A binder for this site faces a surface of mixed character. Greasy helix faces, rich in leucine, isoleucine and alanine, lie beside a proline-rich loop, and charged side chains of both signs are scattered between them. The binder must cover the oily parts with side chains of suitable size, and it must also answer the charges, because a charge buried without a partner is costly.

The target is chorismate mutase from Hyphomicrobiales, possibly one domain of it. The binder is a nanobody. The structures and binding effects described here are computational inferences, not observations.

Target sequence: MIVNEVLALQQAIDQIDDQLIELLRRRFEHSRRIGVIKKSAAQPPVDPSRVQSQRDRFLRHCAESGLDPEMSKQLLLAITDRVIAERLAAAD

Starting nanobody sequence: QVQLQESGGGLVQAGGSLRLSCAASGSIADFLFATWYRQAPGKQREWVATMDRYDLTQYASSVEGRFTLSRDNAKNTVYLQMNSLKPEDTAVYYCNLVTATGNYWGQGTQVTVSS

Here is the predicted structure of the unmutated complex.
């Protein structure tokens, strides 16, 4: 039935969302580890060239996957903005 | 599409102060972060300080407590207030601005601190 198919797809989306959340958690865990290493080595907290190359790679893959370009930019901006803020807010 | 111009450098005696300006040709309200670097003759470029659009800041240990980042969005300008200057602060100072759309560098301003 069409109603059962919609409910199954909704459950599949919920499972995908759970995976997205876990991947973000892991991504921020790695980012925080990098921040600690950079601080202990007296290196800059963020690297302009790395941010630019990461942006270019991310947006290229989003485009290849057929994702909306504006949505893709906003998604990356949200992640990157939070990474930078966490790096700058880290206790000395 | 953003152009940066540093200014405010010059010659100053040790213990003195300077304020560097980094003026952008467009709005800086949506920048991701701004960074000051410096490069003395014959040396590699050195990170000085970084701020984000929430005004969170971090400084290199060599300048912490003496240098202060700030900005004025109405003037599209980032500032580096440099106090208690030392001869080892002598360098060309470069402004870097990273936005959602690009990564921009100024041409530098010379700061010379005499003993």

Numbering runs sequentially along each chain as shown, not by an antibody scheme. In the starting model, binder F33 (CDR1) packs against target V46, P48, V51 and I84. In CDR2, binder R53 forms a salt bridge with target D81, and binder L56 packs on target A85 and L88. In CDR3, binder N103 hydrogen-bonds to target Q52. This design is the first baseline; a variant replaces it only if it is predicted to be better.

What does A100->L do, putting a larger hydrophobic side chain in the middle of CDR3? The substitution is predicted to boost binding, and L100 joins the baseline. The backbone of binder residue 100 hydrogen-bonds to target R55 before and after, so the change lies in the side chain: leucine packs on target L76 and L77, which alanine did not reach. The likely reason is simply more greasy surface placed against a greasy patch.

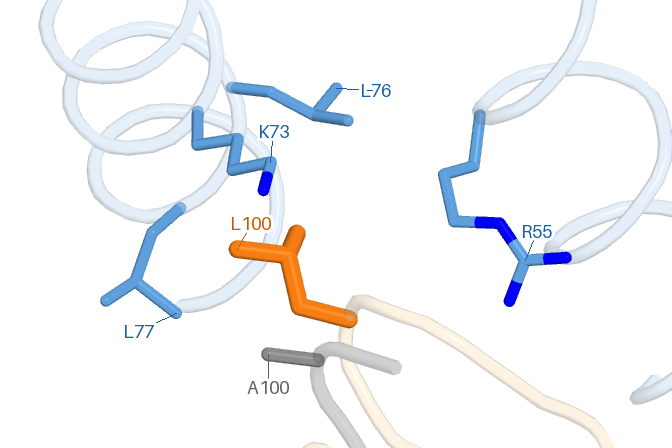
A100->L in close-up, with the old side chain gray, the new one orange, and target residues R55, K73, L76 and L77 blue. In every panel, a dashed line is a polar contact in that particular model; the text counts only contacts that most of the models share.

What if four positions change together, R53->Y/T99->E/L100->T/N103->Y, one in CDR2 and three in CDR3? The variant is predicted to be strongly deleterious, so the baseline stays. Before the change, binder R53 pairs with target D81, L100 covers target L76 and L77, and N103 hydrogen-bonds to target Q52. Afterwards the model settles on no reliable placement, so no new contacts can be read. Losing the positive charge opposite D81 may contribute, but the four effects cannot be separated.

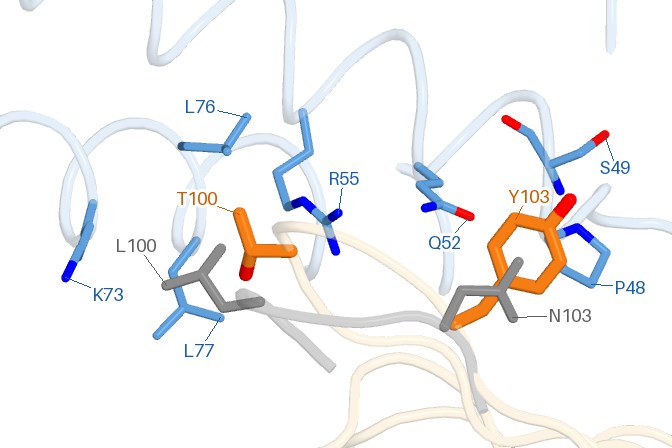
N103->Y and L100->T, with the variant laid onto the earlier design's pose, near target P48, S49, Q52, R55, K73, L76 and L77.

How does D52->Y/N103->D fare, exchanging an acid for an aromatic ring in CDR2 and an amide for an acid in CDR3? The pair is predicted to be advantageous and becomes the baseline. The binder shifts on the target. Binder residue 52, which touched target L88 as aspartate, now packs on target V46 and I84 as tyrosine, while residue 103 keeps its hydrogen bond to target Q52. An aromatic ring plausibly suits that oily pocket better than a charged side chain, though neither substitution is tested alone here.

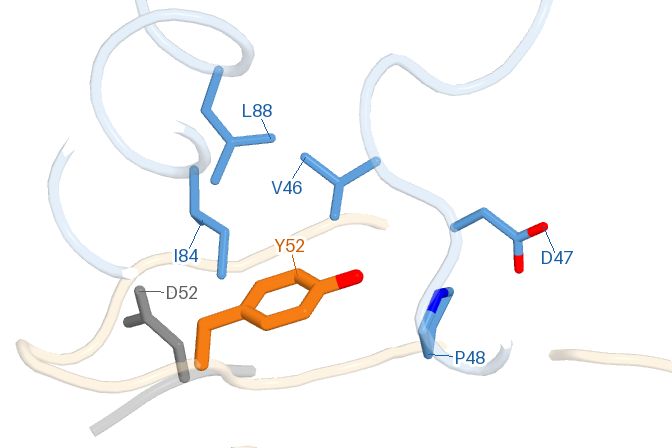
D52->Y, with the old binder laid onto the new pose, beside target V46, D47, P48, I84 and L88.

Does Y54->I, a branched aliphatic in place of an aromatic in CDR2, help or hurt? It is expected to reduce affinity sharply, and Y54 is kept. The contacts do not explain this: I54 still packs on target D81 and adds target A85, while the neighboring binder Y52 gains target L88. A longer contact list is evidently no guarantee of a better prediction.

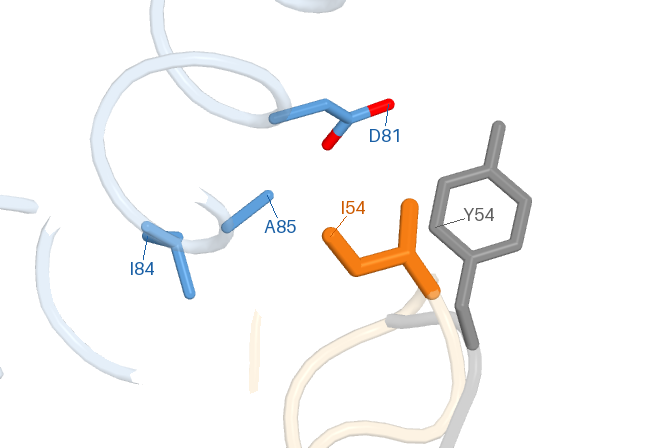
Y54->I in close-up, with target D81, I84 and A85.

Can a new acid in CDR3 change the picture, as in Y54->I/T101->D? This variant too is predicted to diminish binding greatly, and the baseline is unchanged. Binder D101 forms a salt bridge with target K73, where T101 made only marginal contact, and I54 reaches target D81, I84 and A85. Opposite charges make the new pairing sensible, yet it does not rescue the combination, and the contacts leave the reason open.

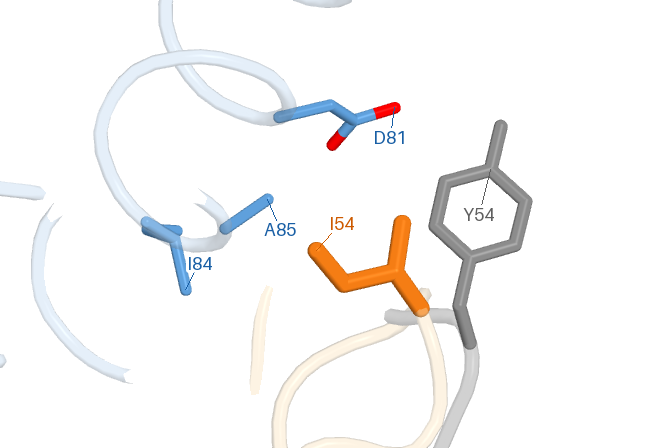
Y54->I in the variant that also carries T101->D, with target D81, I84 and A85.

What if the same CDR2 change is paired with a smaller hydrophobic in CDR1, F33->L/Y54->I? The result is predicted to be severely damaging, so F33 and Y54 remain. Binder L33 keeps target P48 and V51 but gives up the packing on target Q52 that F33 had. I54 packs on target D81 and A85, and binder D103 gains a salt bridge with target R55. These mixed changes do not account for so large a drop.

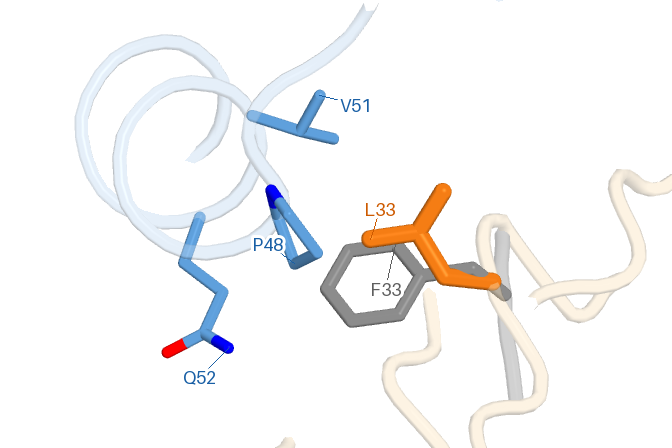
F33->L in close-up, with target P48, V51 and Q52.

Would a ring serve better than an amide at the end of CDR2, in Q58->Y? This single substitution is predicted to be highly deleterious, and Q58 stays. Both side chains hydrogen-bond to the backbone of target V46 and pack on target P45 and L88, but tyrosine loses the packing on V46 itself. Neighbors move as well: binder Y52 leaves target V46, and binder L32 leaves target R55. The bulkier ring probably crowds a spot that glutamine fits.

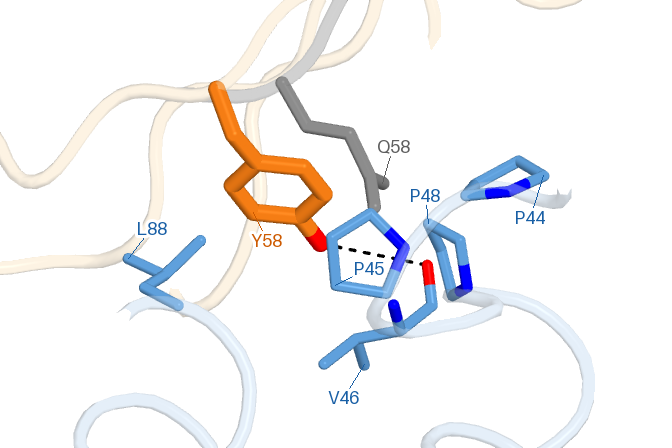
Q58->Y in close-up, with target P44, P45, V46, P48 and L88.

What follows from F33->L/Y52->N/L56->F/G102->D, spread over all three CDRs? Binding is predicted to diminish greatly, and the baseline holds. It had binder Y52 on target V46 and I84, L56 on target A85 and L88, and a backbone hydrogen bond from G102 to target R55. The variant yields no dependable pose. Replacing the Y52 ring with a small polar amide plausibly weakens the oily contact, but the blame cannot be divided among four changes.

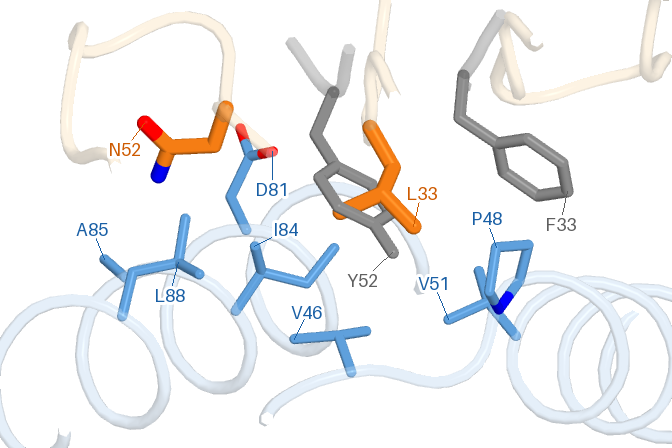
F33->L and Y52->N, with target V46, P48, V51, D81, I84, A85 and L88.

And L32->I/Y52->P, one change in CDR1 and one in CDR2? This pair is expected to reduce affinity strongly, so it is not carried forward. Binder L32 had packed on target R55, and Y52 on target V46 and I84; the model of the variant is too uncertain to show what replaces them. Proline offers no aromatic ring and stiffens the chain, a plausible handicap, though the pair does not isolate it.

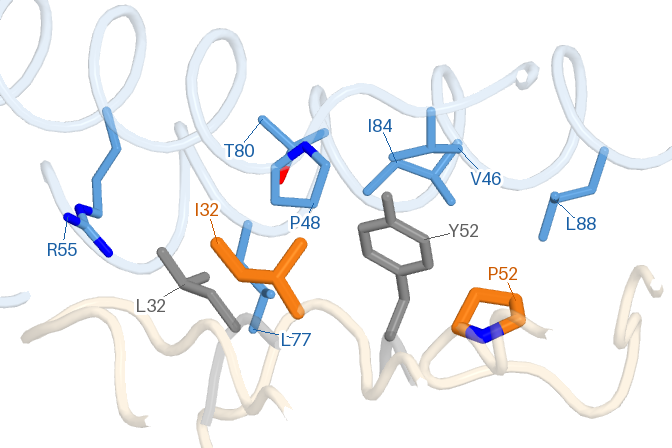
Y52->P and L32->I, with target V46, P48, R55, L77, T80, I84 and L88.

How does F33->L/Y54->I/V98->G/T101->D perform, joining three substitutions already met to a glycine in CDR3? The combination is predicted to be beneficial, and all four enter the baseline. Binder L33 holds target P48, V51 and Q52, I54 reaches target D81, I84 and A85, and D101 pairs with target K73. G98 gives up the packing that V98 had on target Q52. Less bulk at residue 98 may let the other changes settle together, but that is only an inference, since V98->G is not tried alone.

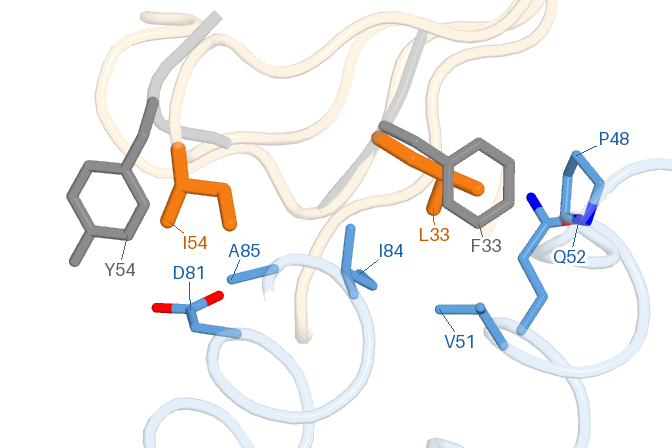
F33->L and Y54->I, with target P48, V51, Q52, D81, I84 and A85.

What does D103->G reveal, stripping one CDR3 position of its side chain? The substitution is predicted to be damaging, and D103 remains. As aspartate, this binder residue hydrogen-bonds to target Q52 and forms a salt bridge with target R55, despite the like charge of target D56 nearby. Glycine keeps only marginal contact with Q52 and R55, although binder G102 gains a backbone hydrogen bond to R55. The lost charge pairing is the likeliest reason.

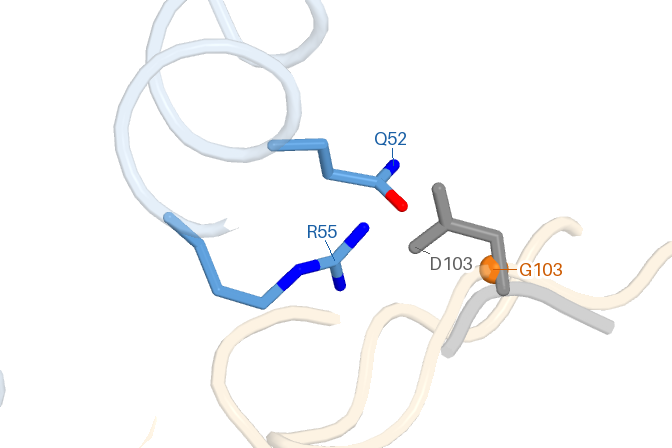
D103->G in close-up, with target Q52 and R55.

What if I28->L/F31->M in CDR1 accompany I54->Y, which brings tyrosine back to CDR2? The trio is predicted to enhance binding and forms the new baseline. Neither residue 28 nor residue 31 has a steady target contact before or after. Y54 packs on target D81 but drops I84 and A85, and binder G102 regains its backbone hydrogen bond to target R55. The contacts do not settle the cause, though tyrosine's polar group may suit the neighborhood of D81 better than a purely aliphatic chain.

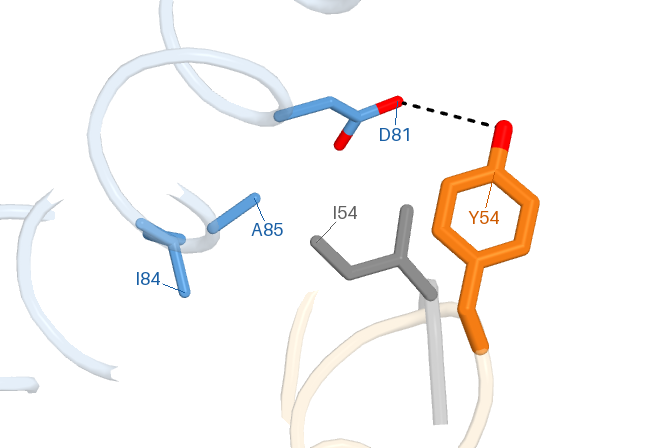
I54->Y in close-up, with target D81, I84 and A85.

Does L33->T/T57->R/Q58->Y/G102->S improve matters by adding polar groups and one ring? It is predicted to be strongly deleterious, and the baseline stands. Binder L33 had packed on target P48, V51 and Q52; T33 offers only a hydrogen bond to Q52. Y58 keeps the contacts of Q58, and S102 keeps the backbone hydrogen bond to target R55, but binder Y52 loses target V46 and L56 loses target A85. Trading a greasy side chain for a polar one at residue 33 is a plausible part of the cost.

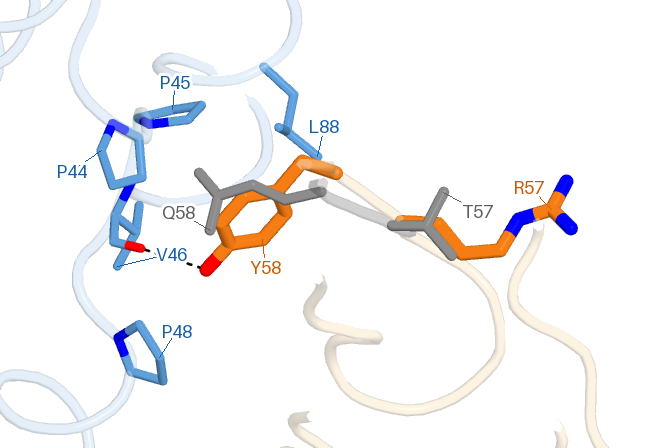
Q58->Y and T57->R, with target P44, P45, V46, P48 and L88.

What comes of Y52->I/Q58->W/G102->D, two reshaped CDR2 positions and an acid in CDR3? Affinity is expected to fall steeply, and nothing is adopted. The baseline has binder Y52 on target V46 and I84, and Q58 on target P45, V46 and L88 with a hydrogen bond to the backbone of V46. No trustworthy pose emerges for the variant. Tryptophan's bulk at residue 58 is a reasonable suspect, but not an isolated one.

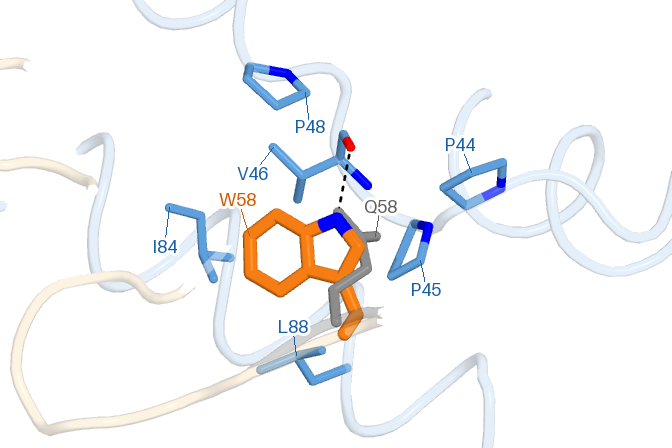
Q58->W in close-up, with target P44, P45, V46, P48, I84 and L88.

And T35->S/N96->Y/G98->R/D101->E, mostly in CDR3? This set is predicted to be profoundly damaging, so the baseline persists. Before the change, binder N96 hydrogen-bonds to target Q52, D101 pairs with target K73, and G98 sits near target Q52 and R55. Afterwards the modelled placement is unreliable. An arginine at residue 98 would bring a second positive charge toward R55, a plausible liability, though three other changes share the result.

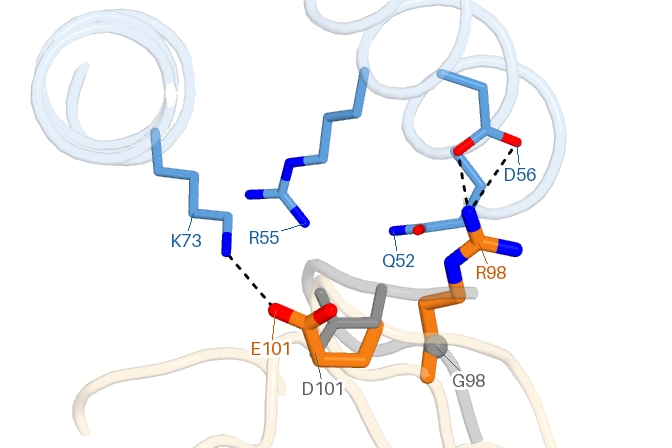
G98->R and D101->E, with target Q52, R55, D56 and K73.

How does T50->D/L56->K/L100->Y/D101->N fare, altering two positions in CDR2 and two in CDR3? The variant is predicted to diminish binding drastically and is left behind. Y100 keeps the packing of L100 on target K73 and L77, but K56 loses target L88, and N101 loses the salt bridge with target K73. Binder D30 takes up a salt bridge with K73 instead. Putting charged lysine where leucine met an oily surface probably hurts, within a result that belongs to all four.

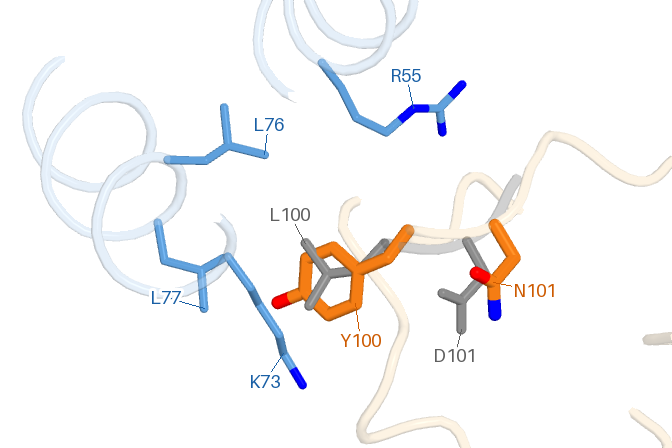
L100->Y and D101->N, with target R55, K73, L76 and L77.

Does L33->F, restoring the original CDR1 aromatic, suit the present baseline? Alone, it is predicted to be deleterious, and L33 stays. Both side chains pack on target P48, V51 and Q52, so the direct contacts look alike; what disappears is the hydrogen bond between binder N96 and target Q52. The larger ring may disturb its neighbors slightly, but the contacts give only a faint clue.

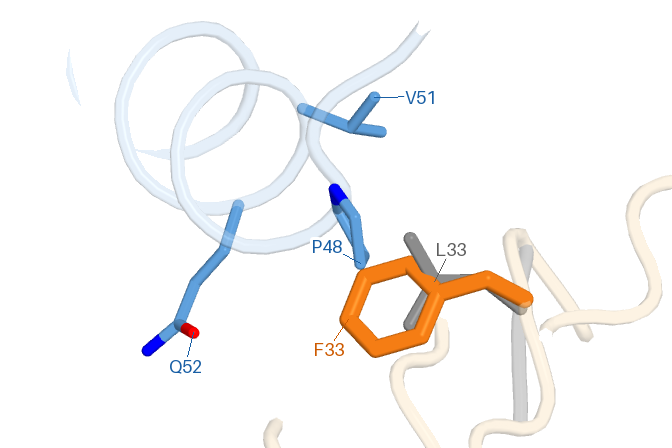
L33->F in close-up, with target P48, V51 and Q52.

What about Y54->I/G98->P, an aliphatic in CDR2 with a rigid residue in CDR3? The pair is predicted to be gravely damaging, and the baseline is retained. I54 gains target I84 and A85, and P98 packs on target Q52, yet binder D103 loses both its hydrogen bond to Q52 and its packing there, and L33 also leaves Q52. Proline's rigidity may disturb CDR3, though Y54->I shares the outcome.

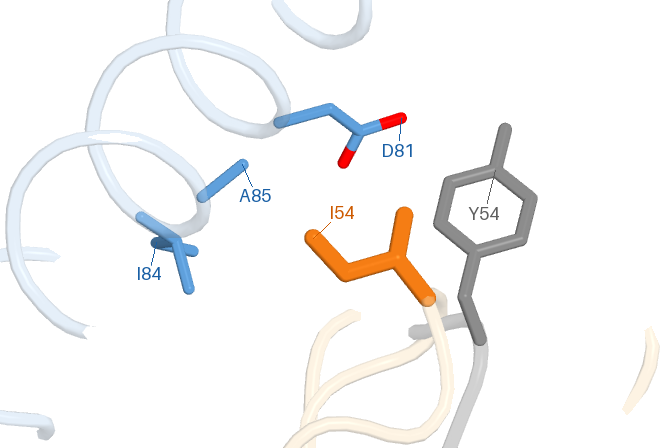
Y54->I in the variant that also carries G98->P, with target D81, I84 and A85.

The best design overall is therefore the baseline set by I28->L/F31->M/I54->Y. It is predicted to bind far better than the starting nanobody, and its modelled interface is confident.

Final nanobody sequence: QVQLQESGGGLVQAGGSLRLSCAASGSLADMLLATWYRQAPGKQREWVATMYRYDLTQYASSVEGRFTLSRDNAKNTVYLQMNSLKPEDTAVYYCNLGTLDGDYWGQGTQVTVSS

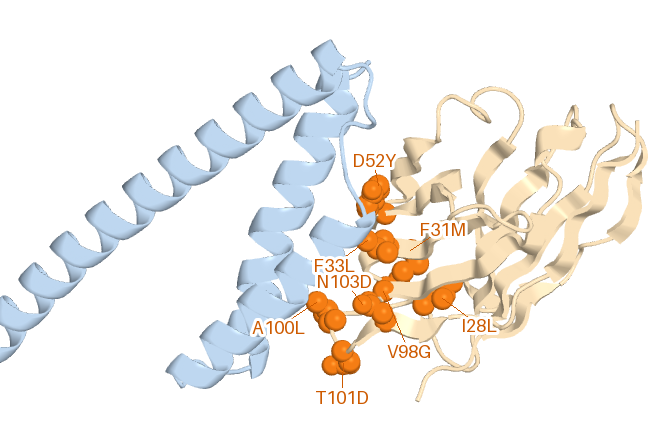
The whole final complex, with the target pale blue, the binder pale orange, and the side chains that differ from the start shown as orange spheres.

What, then, does this target want from a binder? The predictions favor hydrophobic side chains of fitted size over its greasy surface. Leucine at binder residue 100, against target K73 and L77, has the clearest support, since it beats alanine on its own. Leucine at 33, facing target P48, V51 and Q52, beats phenylalanine in the final setting, although F33->L also appears in losing combinations. L56 covers target A85 and L88, and its replacements fail only in company.

Tyrosine is favored at 52, over target V46 and I84; asparagine, proline and isoleucine there all occur in losing groups. Tyrosine also looks preferable at 54, beside target D81. Isoleucine is harmful there alone in one setting, yet it sits within one improving combination, so that preference depends on context.

Charges want partners of opposite sign: R53 for target D81, D101 for target K73, and D103 for target R55. Only D103 is tested alone, against glycine; the salt bridge of D101 did not rescue Y54->I. At 58, glutamine's modest size and its hydrogen bond to the backbone of target V46 are favored over tyrosine.

What to avoid is extra bulk at 58 and the loss of the acid at 103. With less certainty, because the changes came in groups, the predictions also disfavor polar replacements at 33 and 52, lysine at 56, and arginine or proline at 98.